Designing a minibinder against McrB

A tryptophan with a second tryptophan right beside it marks this site on the mitomycin resistance protein McrB from Streptomyces lavendulae. The binder is a 90-residue helical miniprotein. All structures and outcomes here come from computational predictions of the interface, not from measurements.

Target sequence: MTSSDGSDLTTLVNVGRSVARYFERIGITEIAQLRDRDPVELYERMSAAFGQRLDPCLLDTVMSAVDQAEGLPARPWWHYTPERKRLLAGEGHDRAGGTAGEGTA

Starting binder: PSMSVDEVIALLQSGKLSDQESIELIYAYADQLGDMALKEGMSERERRRLISDIKRFIAFLNTPKMRKLGIAEIFSVDQLEQMVRYLEAQ

Predicted starting complex, target first:
């Protein structure tokens, strides 16, 4: 794996070593790979790679990372929390009532 | 109602929580910190208290007991450290 200037994930605001490692576990090593990605899908893939549900606040950071890769302004990750709660509540709706292990799509 | 950092740490150290319950409490408290950091019009006293609470939580999460839970793999303290830096710059 080659790193390059300005494409290293840790150059993104809110993204430190641990968050970069989460991305790497799902095959994302460069900022360009975040464009047009669904942050909820990325978070779910990260959780699956670790075999358990990761910190929901990580999704805030993933949302920020996708926005930054698409050229939007860097904002503190906790500014994404209200939208993240809305997104996860939509997915939690299905999990609360059904076959909770199915998780895809 | 919200919990103080002292209450969270005491509960996590109590031995009364399962591993999963401990993880969920950590997640809930981190969420609470985000809600507090989002508050508009925070006084300087409130901001300094929040910074102190976050730093104490980070220090606790880095203890051997929390490492045994695998916290470093499922919860990134980097996010909390960035929150501290942001609040200190205000």
């Amino acid at each position: 794996m080659t790193s390059s200037d300005g494409s290293d994930l840790t150059t993104l605001v809110n993204v430190g070593r641990s968050v970069a490692r989460y991305f790497e576990r799902i095959g994302i090593t460069e900022i360009a790979q975040l464009r047009d990605r669904d942050p909820v899908e990325l978070y779910e893939r990260m959780s699956a790679a670790f075999g358990q549900r990761l910190d929901p606040c990580l999704l805030d950071t993933v949302m920020s990372a996708v926005d930054q890769a698409e050229g939007l302004p860097a904002r503190p990750w906790w500014h994404y929390t209200p939208e993240r709660k809305r997104l996860l509540a939509g997915e939690g709706h299905d999990r609360a009532g059904g076959t909770a292990g199915e998780g895809t799509a | 109602p919200s919990m103080s950092v002292d209450e969270v740490i005491a509960l996590l150290q109590s031995g009364k929580l399962s591993d999963q319950e401990s993880i969920e409490l950590i997640y809930a408290y981190a969420d609470q910190l985000g809600d507090m950091a989002l508050k508009e019009g925070m006084s300087e006293r409130e901001r300094r208290r929040l910074i102190s609470d976050i730093k104490r939580f980070i220090a606790f999460l880095n203890t051997p007991k929390m490492r045994k839970l695998g916290i470093a793999e499922i919860f990134s303290v980097d996010q909390l450290e960035q929150m501290v830096r942001y609040l200190e710059a205000q």

In the starting model, binder helix 2 runs from the target loop around Arg53 and Asp55 to target Trp78 and Lys85. A binder loop meets target Tyr22, and binder helix 5 lies against target Trp77 and Trp78. Every mutation is in the binder, and each variant is compared with the parent, the best design so far.

Problem: What does Glu73→Tyr + Met83→Ile do?

Solution: It is predicted to be severely damaging and is dropped. In the parent, the backbone of loop residue Glu73 hydrogen-bonds to target Tyr22, and Met83 in helix 5 rests against both target tryptophans. The variant cannot be placed reliably on the target, so its contacts are unknown and neither mutation can be singled out.

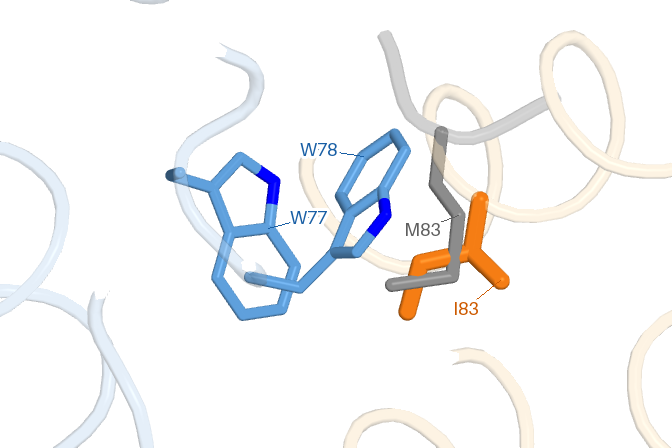
Met83→Ile beside target Trp77 and Trp78, with the old side chain gray, the new one orange and target residues blue. Throughout, dashed lines are the polar contacts of just the one model drawn; the text follows the consensus of the predictions, so the two can differ.

Problem: How does Ile23→Thr, in helix 2, fare?

Solution: It is predicted to be tolerated, with no gain, so the parent stays. Ile23 only grazes target Gln52, and the smaller, more polar threonine has no lasting contact. Packing shifts around binder Ile71 and Phe75, with no apparent net effect.

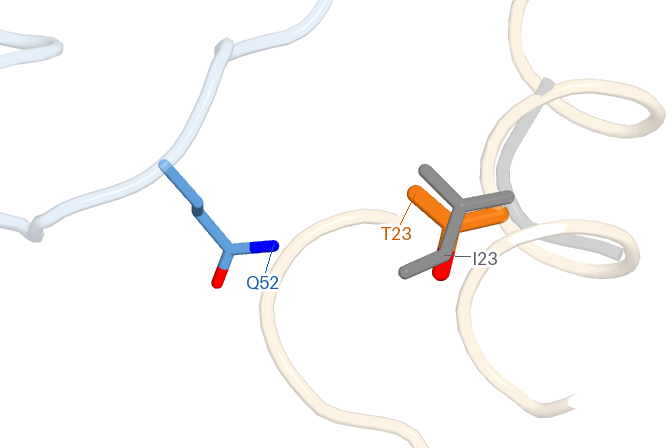
Ile23→Thr with target Gln52.

Problem: What comes of Gly34→Leu, further along helix 2?

Solution: Predicted affinity is about the same, and the parent is kept. Glycine hardly reaches target Trp78, whereas leucine lies against target Trp77 and Thr81. However, the salt bridges from binder Asp31 to target Arg84 and from binder Asp35 to target Lys85 disappear, perhaps cancelling the benefit of the new packing.

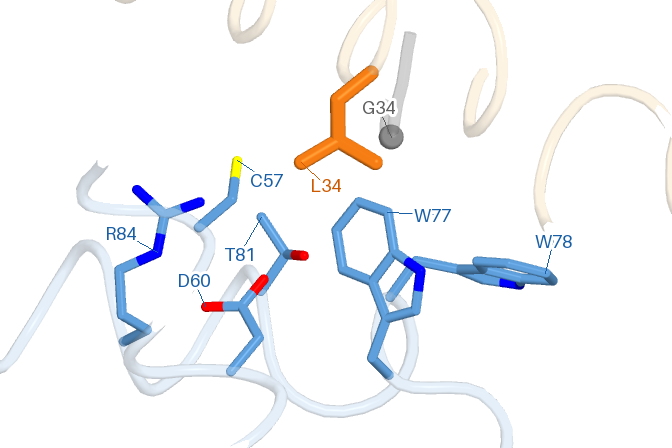
Gly34→Leu among target Trp77, Trp78, Thr81 and Arg84.

Problem: What is the effect of Ala30→Lys, in the same helix?

Solution: It is predicted to be advantageous and becomes the parent. Alanine only brushes target Cys57. Lysine extends along target Asp55, Cys57 and Trp77 and forms a salt bridge with that aspartate. It probably suits this spot because its hydrocarbon stem covers nonpolar surface while its positive tip meets a negative charge.

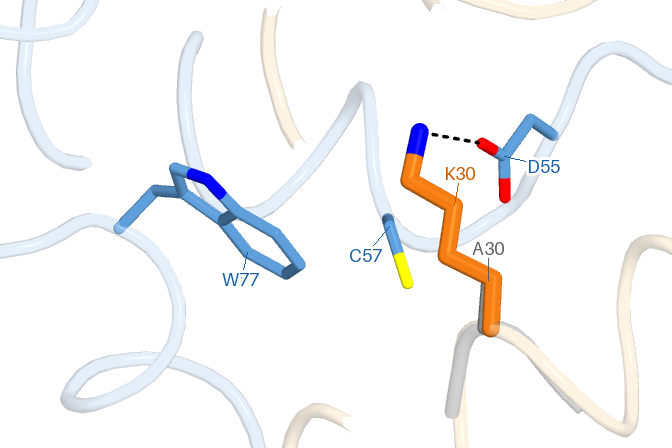
Ala30→Lys with target Asp55, Cys57 and Trp77.

Problem: How do the loop mutations Gly41→Asp + Ala72→Arg perform?

Solution: The variant slightly outperforms the parent in silico, and both mutations are carried forward. Position 41 has no persistent target contact before or after. Ala72 skims target Arg21 and Tyr22, and arginine skims only the tyrosine. These contacts do not explain the small gain or show which mutation supplies it.

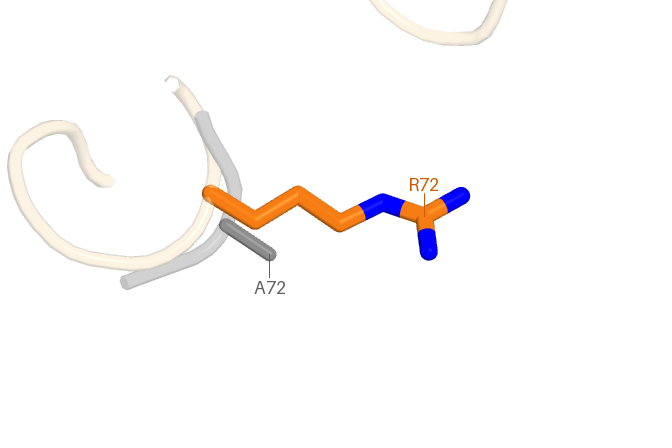
Ala72→Arg, with no target residue near enough to draw.

Problem: What happens with Glu73→Tyr + Gln79→Asp?

Solution: Predicted affinity is lower, so the parent stands. Gln79, in helix 5, hydrogen-bonds to target Thr61 and the backbone of target Cys57. The shorter aspartate loses both bonds and brings a negative charge near target Asp55, a likely source of repulsion. Tyr73 also gives up the backbone bond to target Tyr22, so either mutation may contribute.

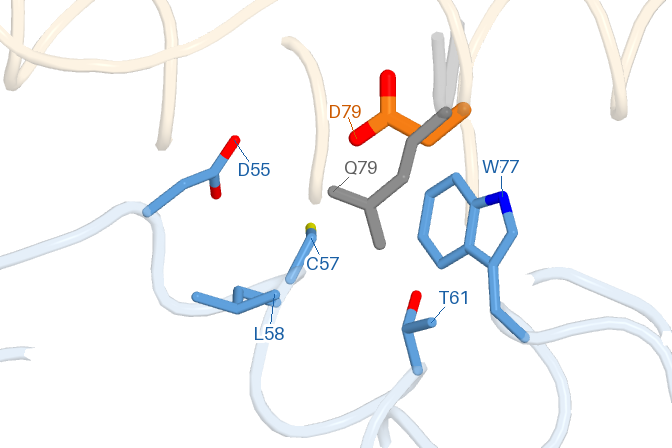
Gln79→Asp among target Asp55, Cys57, Thr61 and Trp77.

Problem: How does Gln79→Tyr + Tyr86→Pro, both in helix 5, compare?

Solution: It underperforms in silico by a wide margin and is discarded. Tyr79 still hydrogen-bonds to target Cys57 and Thr61. Tyr86 covers target Pro76 and Trp78, but proline reaches only the tryptophan. Proline lacks the backbone hydrogen a helix relies on and may distort this end, though the added bulk at 79 could also matter.

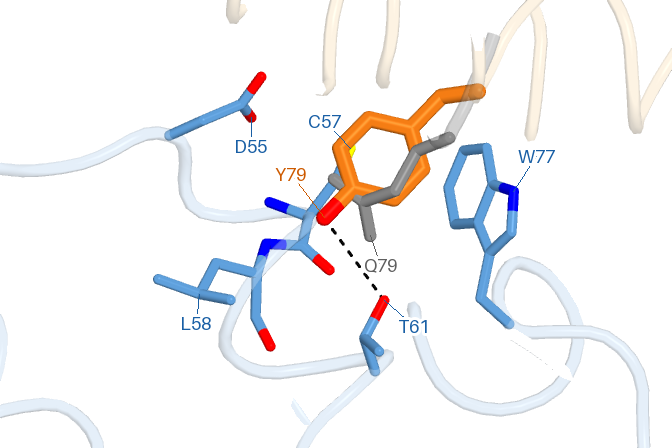
Gln79→Tyr with target Cys57, Leu58, Thr61 and Trp77.

Problem: What does Gln79→Ile + Tyr86→Trp do at those positions?

Solution: It is predicted to be damaging and is not kept. Trp86 retains the tyrosine's contacts with target Pro76 and Trp78. Isoleucine touches target Cys57 and Trp77, but its nonpolar side chain cannot make the glutamine's hydrogen bonds. That is a plausible cost, although the pair does not isolate it.

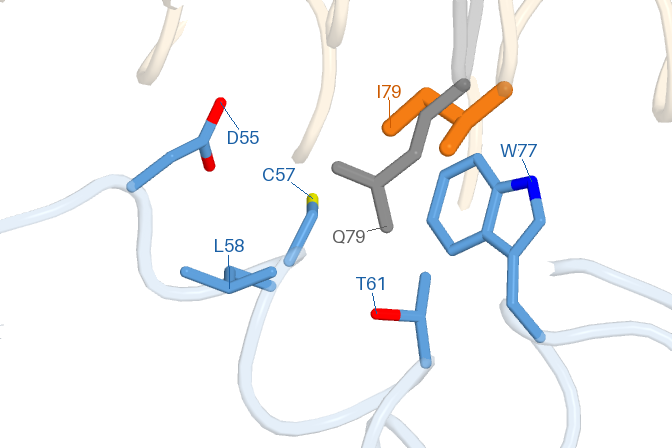
Gln79→Ile beside target Cys57, Thr61 and Trp77.

Problem: What follows from Gln20→Glu, early in helix 2?

Solution: Predicted affinity hardly moves, and the parent remains. Glutamine makes only glancing contact with target Gln52, and glutamate finds no regular partner. The added charge seems to matter little at this edge of the interface.

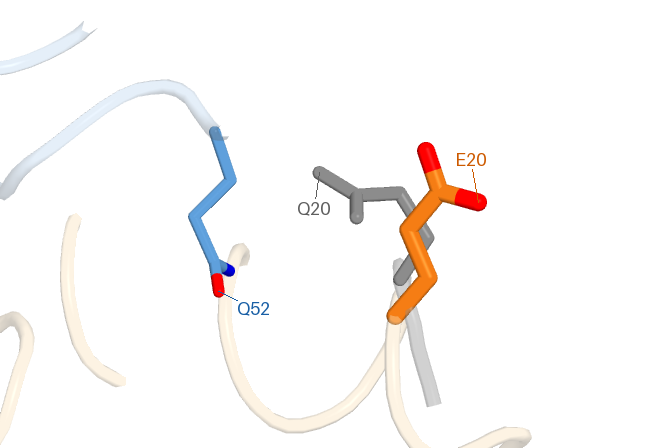
Gln20→Glu with target Gln52.

Problem: How does Ile23→His + Gln82→Thr fare?

Solution: It underperforms in silico and is set aside. Gln82, in helix 5, lies against target Asn14 and hydrogen-bonds to its backbone; the shorter threonine touches target Trp77 instead. His23 has no stable contact, and binder Tyr27 loses contacts with target Arg53 and Leu54. Since position 23 tolerates threonine, suspicion leans toward 82, but histidine may carry its own cost.

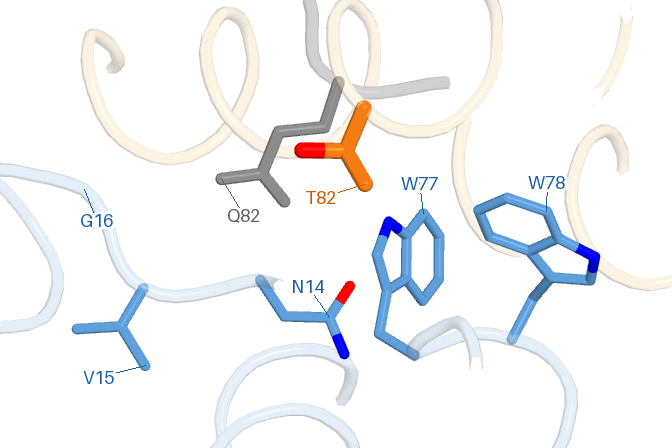
Gln82→Thr near target Asn14, Trp77 and Trp78.

Problem: What is the result of Gly34→Ile + Gln82→Tyr?

Solution: Predicted affinity is lower, and neither mutation is adopted. Isoleucine adds contacts with target Trp77, Trp78 and Thr81, while tyrosine trades target Asn14 for Pro76 and Trp78. The new packing may fail to repay the glutamine's lost hydrogen bond, or two enlarged side chains may crowd the same tryptophan.

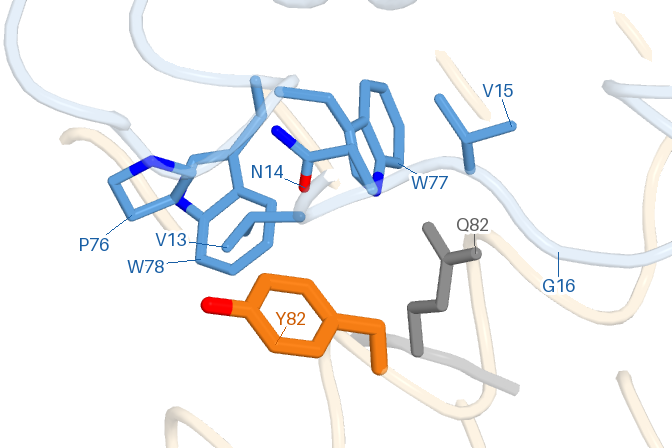
Gln82→Tyr with target Asn14, Pro76, Trp77 and Trp78.

Problem: What does Glu73→Gln do in the binder loop?

Solution: It is predicted to be tolerated but no better, leaving the parent in place. The hydrogen bond to target Tyr22 survives. Because it comes from the binder's backbone, the side chain's negative charge is probably dispensable.

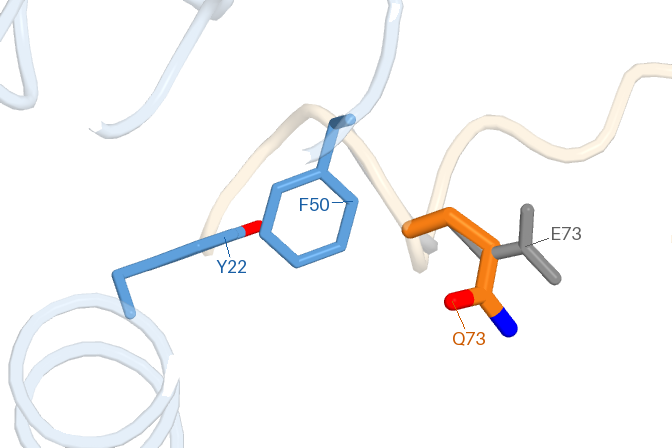
Glu73→Gln beside target Tyr22 and Phe50.

Problem: How does Glu24→Trp + Asp78→Gln perform?

Solution: Predicted affinity is far lower, and the variant is dropped. Glu24, in helix 2, forms a salt bridge with target Arg53, whereas tryptophan merely leans on it. Position 78, in helix 5, hydrogen-bonds to target Ser18 with either side chain. The broken salt bridge is the more visible explanation, but both mutations remove a negative charge and neither is tested alone.

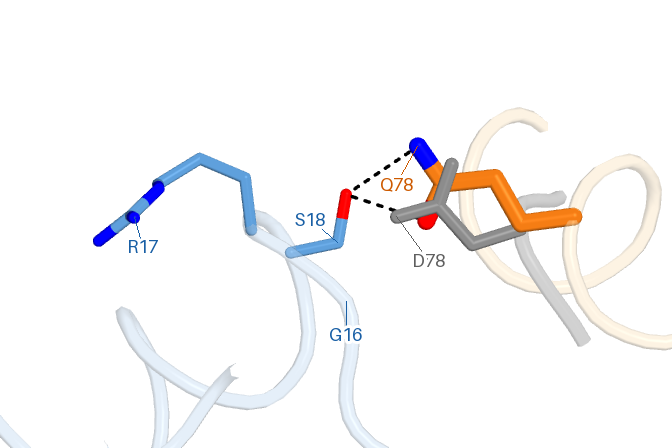
Asp78→Gln with target Gly16, Arg17 and Ser18.

Problem: What comes of Met83→Leu?

Solution: It is predicted to be damaging, so methionine stays. Both side chains contact target Trp77 and Trp78, but their neighbours shift: binder Gln79 loses target Leu58, binder Tyr86 loses target Pro76, and binder Gln82 changes how it bonds to target Asn14. Flexible, unbranched methionine may fit the rings in a way branched leucine cannot, which would also agree with the earlier variant containing Ile83.

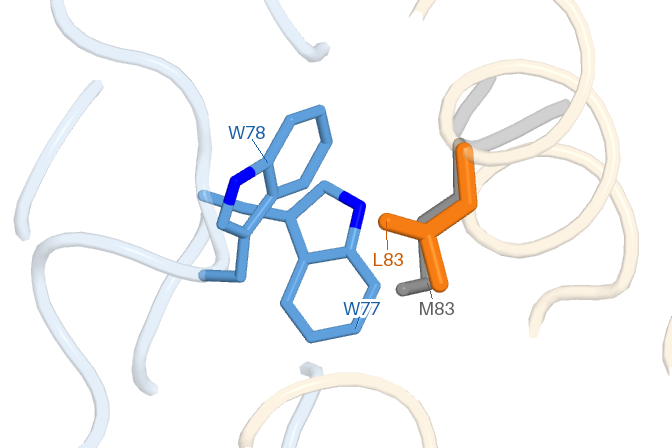
Met83→Leu beside target Trp77 and Trp78.

Problem: What is the effect of Asp19→Glu, in helix 2?

Solution: The variant is level with the parent in silico and is not taken up. Neither acid holds a target contact. Binder Tyr27 stops packing against target Arg53, apparently at little cost.

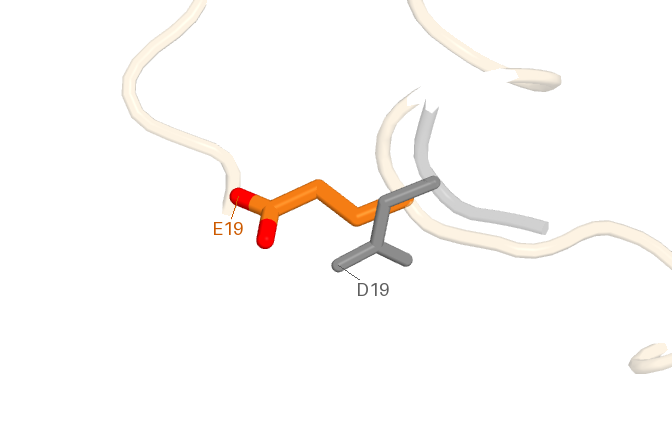
Asp19→Glu, with no target residue within drawing range.

Problem: How does Asp31→Tyr + Leu38→Met, both in helix 2, compare?

Solution: It underperforms in silico, and the parent is retained. Asp31 forms salt bridges with target Arg84 and Lys85. Tyrosine touches target Thr81 and hydrogen-bonds to the lysine but offers no charge, and binder Asp35 also loses its salt bridge. Met38 keeps the leucine's contacts with target Trp78 and His79 but not Pro82. Lost charge pairing and poorer packing could both contribute.

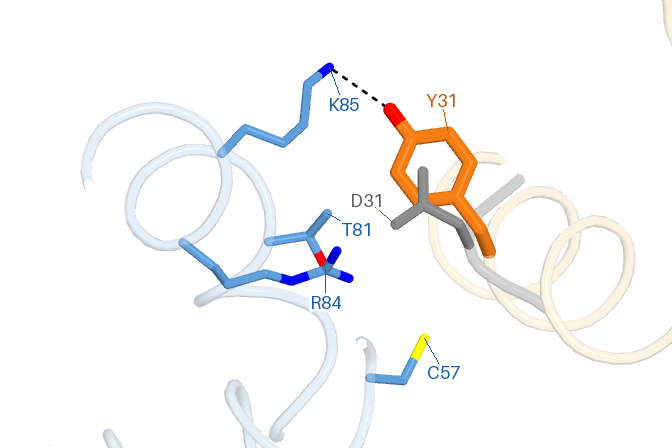
Asp31→Tyr with target Thr81, Arg84 and Lys85.

Problem: What happens with Tyr27→Phe, in helix 2?

Solution: It is predicted to be tolerated, without displacing the parent. Removing the hydroxyl ends the hydrogen bonds to the backbone of target Arg53 and Asp55, yet the ring still covers the target loop from Arg53 to Pro56. The ring therefore seems to matter more than the hydroxyl, whose bonds may only replace those it would make with water.

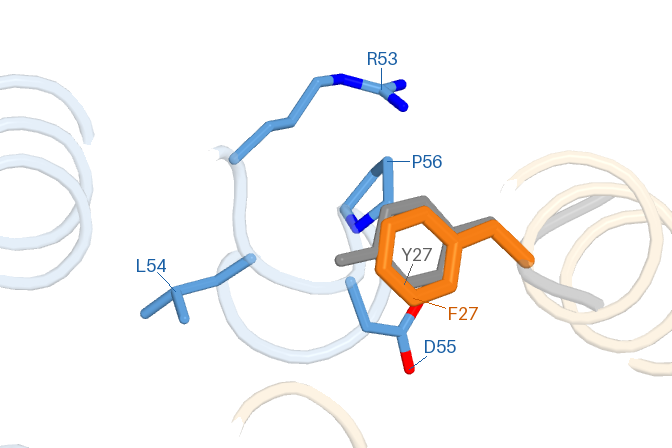
Tyr27→Phe with target Arg53, Leu54, Asp55 and Pro56.

Problem: What does Ala37→Phe, late in helix 2, do?

Solution: Predicted affinity is lower, so alanine is kept. Alanine already touches target Trp78, and phenylalanine gains no further partner. Elsewhere, hydrogen bonds from binder Ser76 to target Ser18 and from binder Gln82 to the backbone of target Asn14 are lost, suggesting that the large ring nudges the binder out of position.

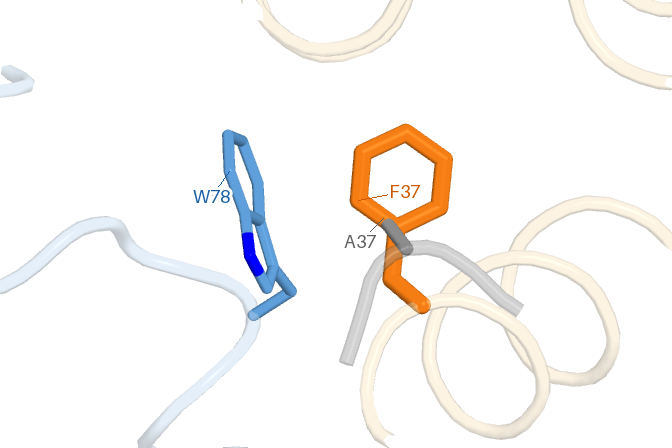
Ala37→Phe beside target Trp78.

Problem: How does Gly34→Val + Ile54→Leu fare?

Solution: It is predicted to be slightly advantageous and becomes the parent. Valine settles against target Trp77, Trp78 and Thr81, although binder Asp31 loses target Arg84 and binder Ala37 loses target Trp78. Unlike the Leu34 variant, this one keeps the salt bridge from binder Asp35 to target Lys85. Binder position 54, in helix 3, has no lasting target contact either way, so valine is the likelier contributor, though unproven.

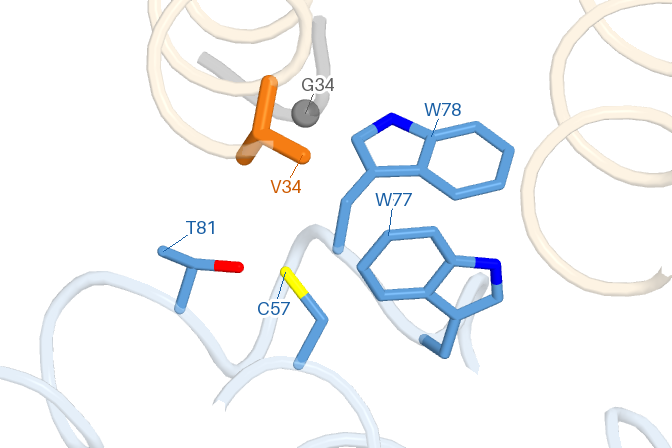
Gly34→Val among target Cys57, Trp77, Trp78 and Thr81.

The best design overall carries Ala30→Lys + Gly34→Val + Gly41→Asp + Ile54→Leu + Ala72→Arg. It far outperforms the starting binder in silico, and its interface is predicted with confidence.

Final binder: PSMSVDEVIALLQSGKLSDQESIELIYAYKDQLVDMALKEDMSERERRRLISDLKRFIAFLNTPKMRKLGIREIFSVDQLEQMVRYLEAQ

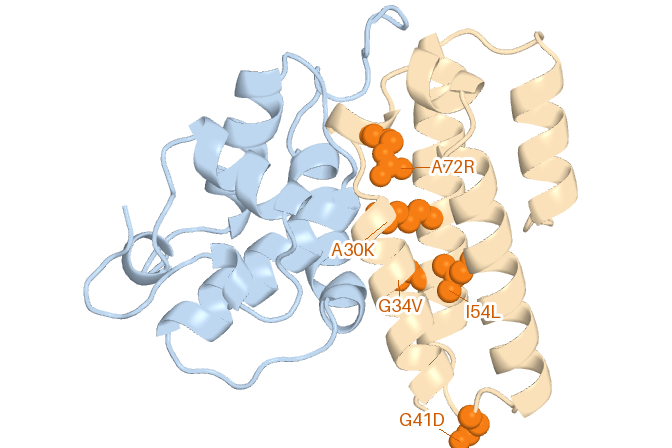
The final complex, with the target pale blue, the binder pale orange and side chains that differ from the start as orange spheres.

The predictions favor a closely fitted nonpolar surface around target Trp77 and Trp78: binder Met83, Leu38, an aromatic ring at 86 and probably a compact side chain such as valine at 34. Beside this patch they favor lysine at binder position 30, the one mutation predicted to help on its own, which pairs with target Asp55. At binder position 27, either tyrosine or phenylalanine serves to cover the target loop.

Around this core, the favored designs keep binder Glu24 opposite target Arg53, and binder Asp31 and Asp35 opposite target Lys85. They also keep glutamines at 79 and 82 for hydrogen bonds to target Cys57, Thr61 and Asn14. Support for these polar residues comes from contacts and paired mutations, so their individual weights are uncertain. Binder positions 19, 20, 23 and 73 accept modest changes.

The predictions disfavor a bulky ring at binder position 37 and leucine in place of Met83. With less certainty, they also argue against an acid at 79, proline at 86, and giving up salt bridges or the glutamines' hydrogen bonds in exchange for more bulk.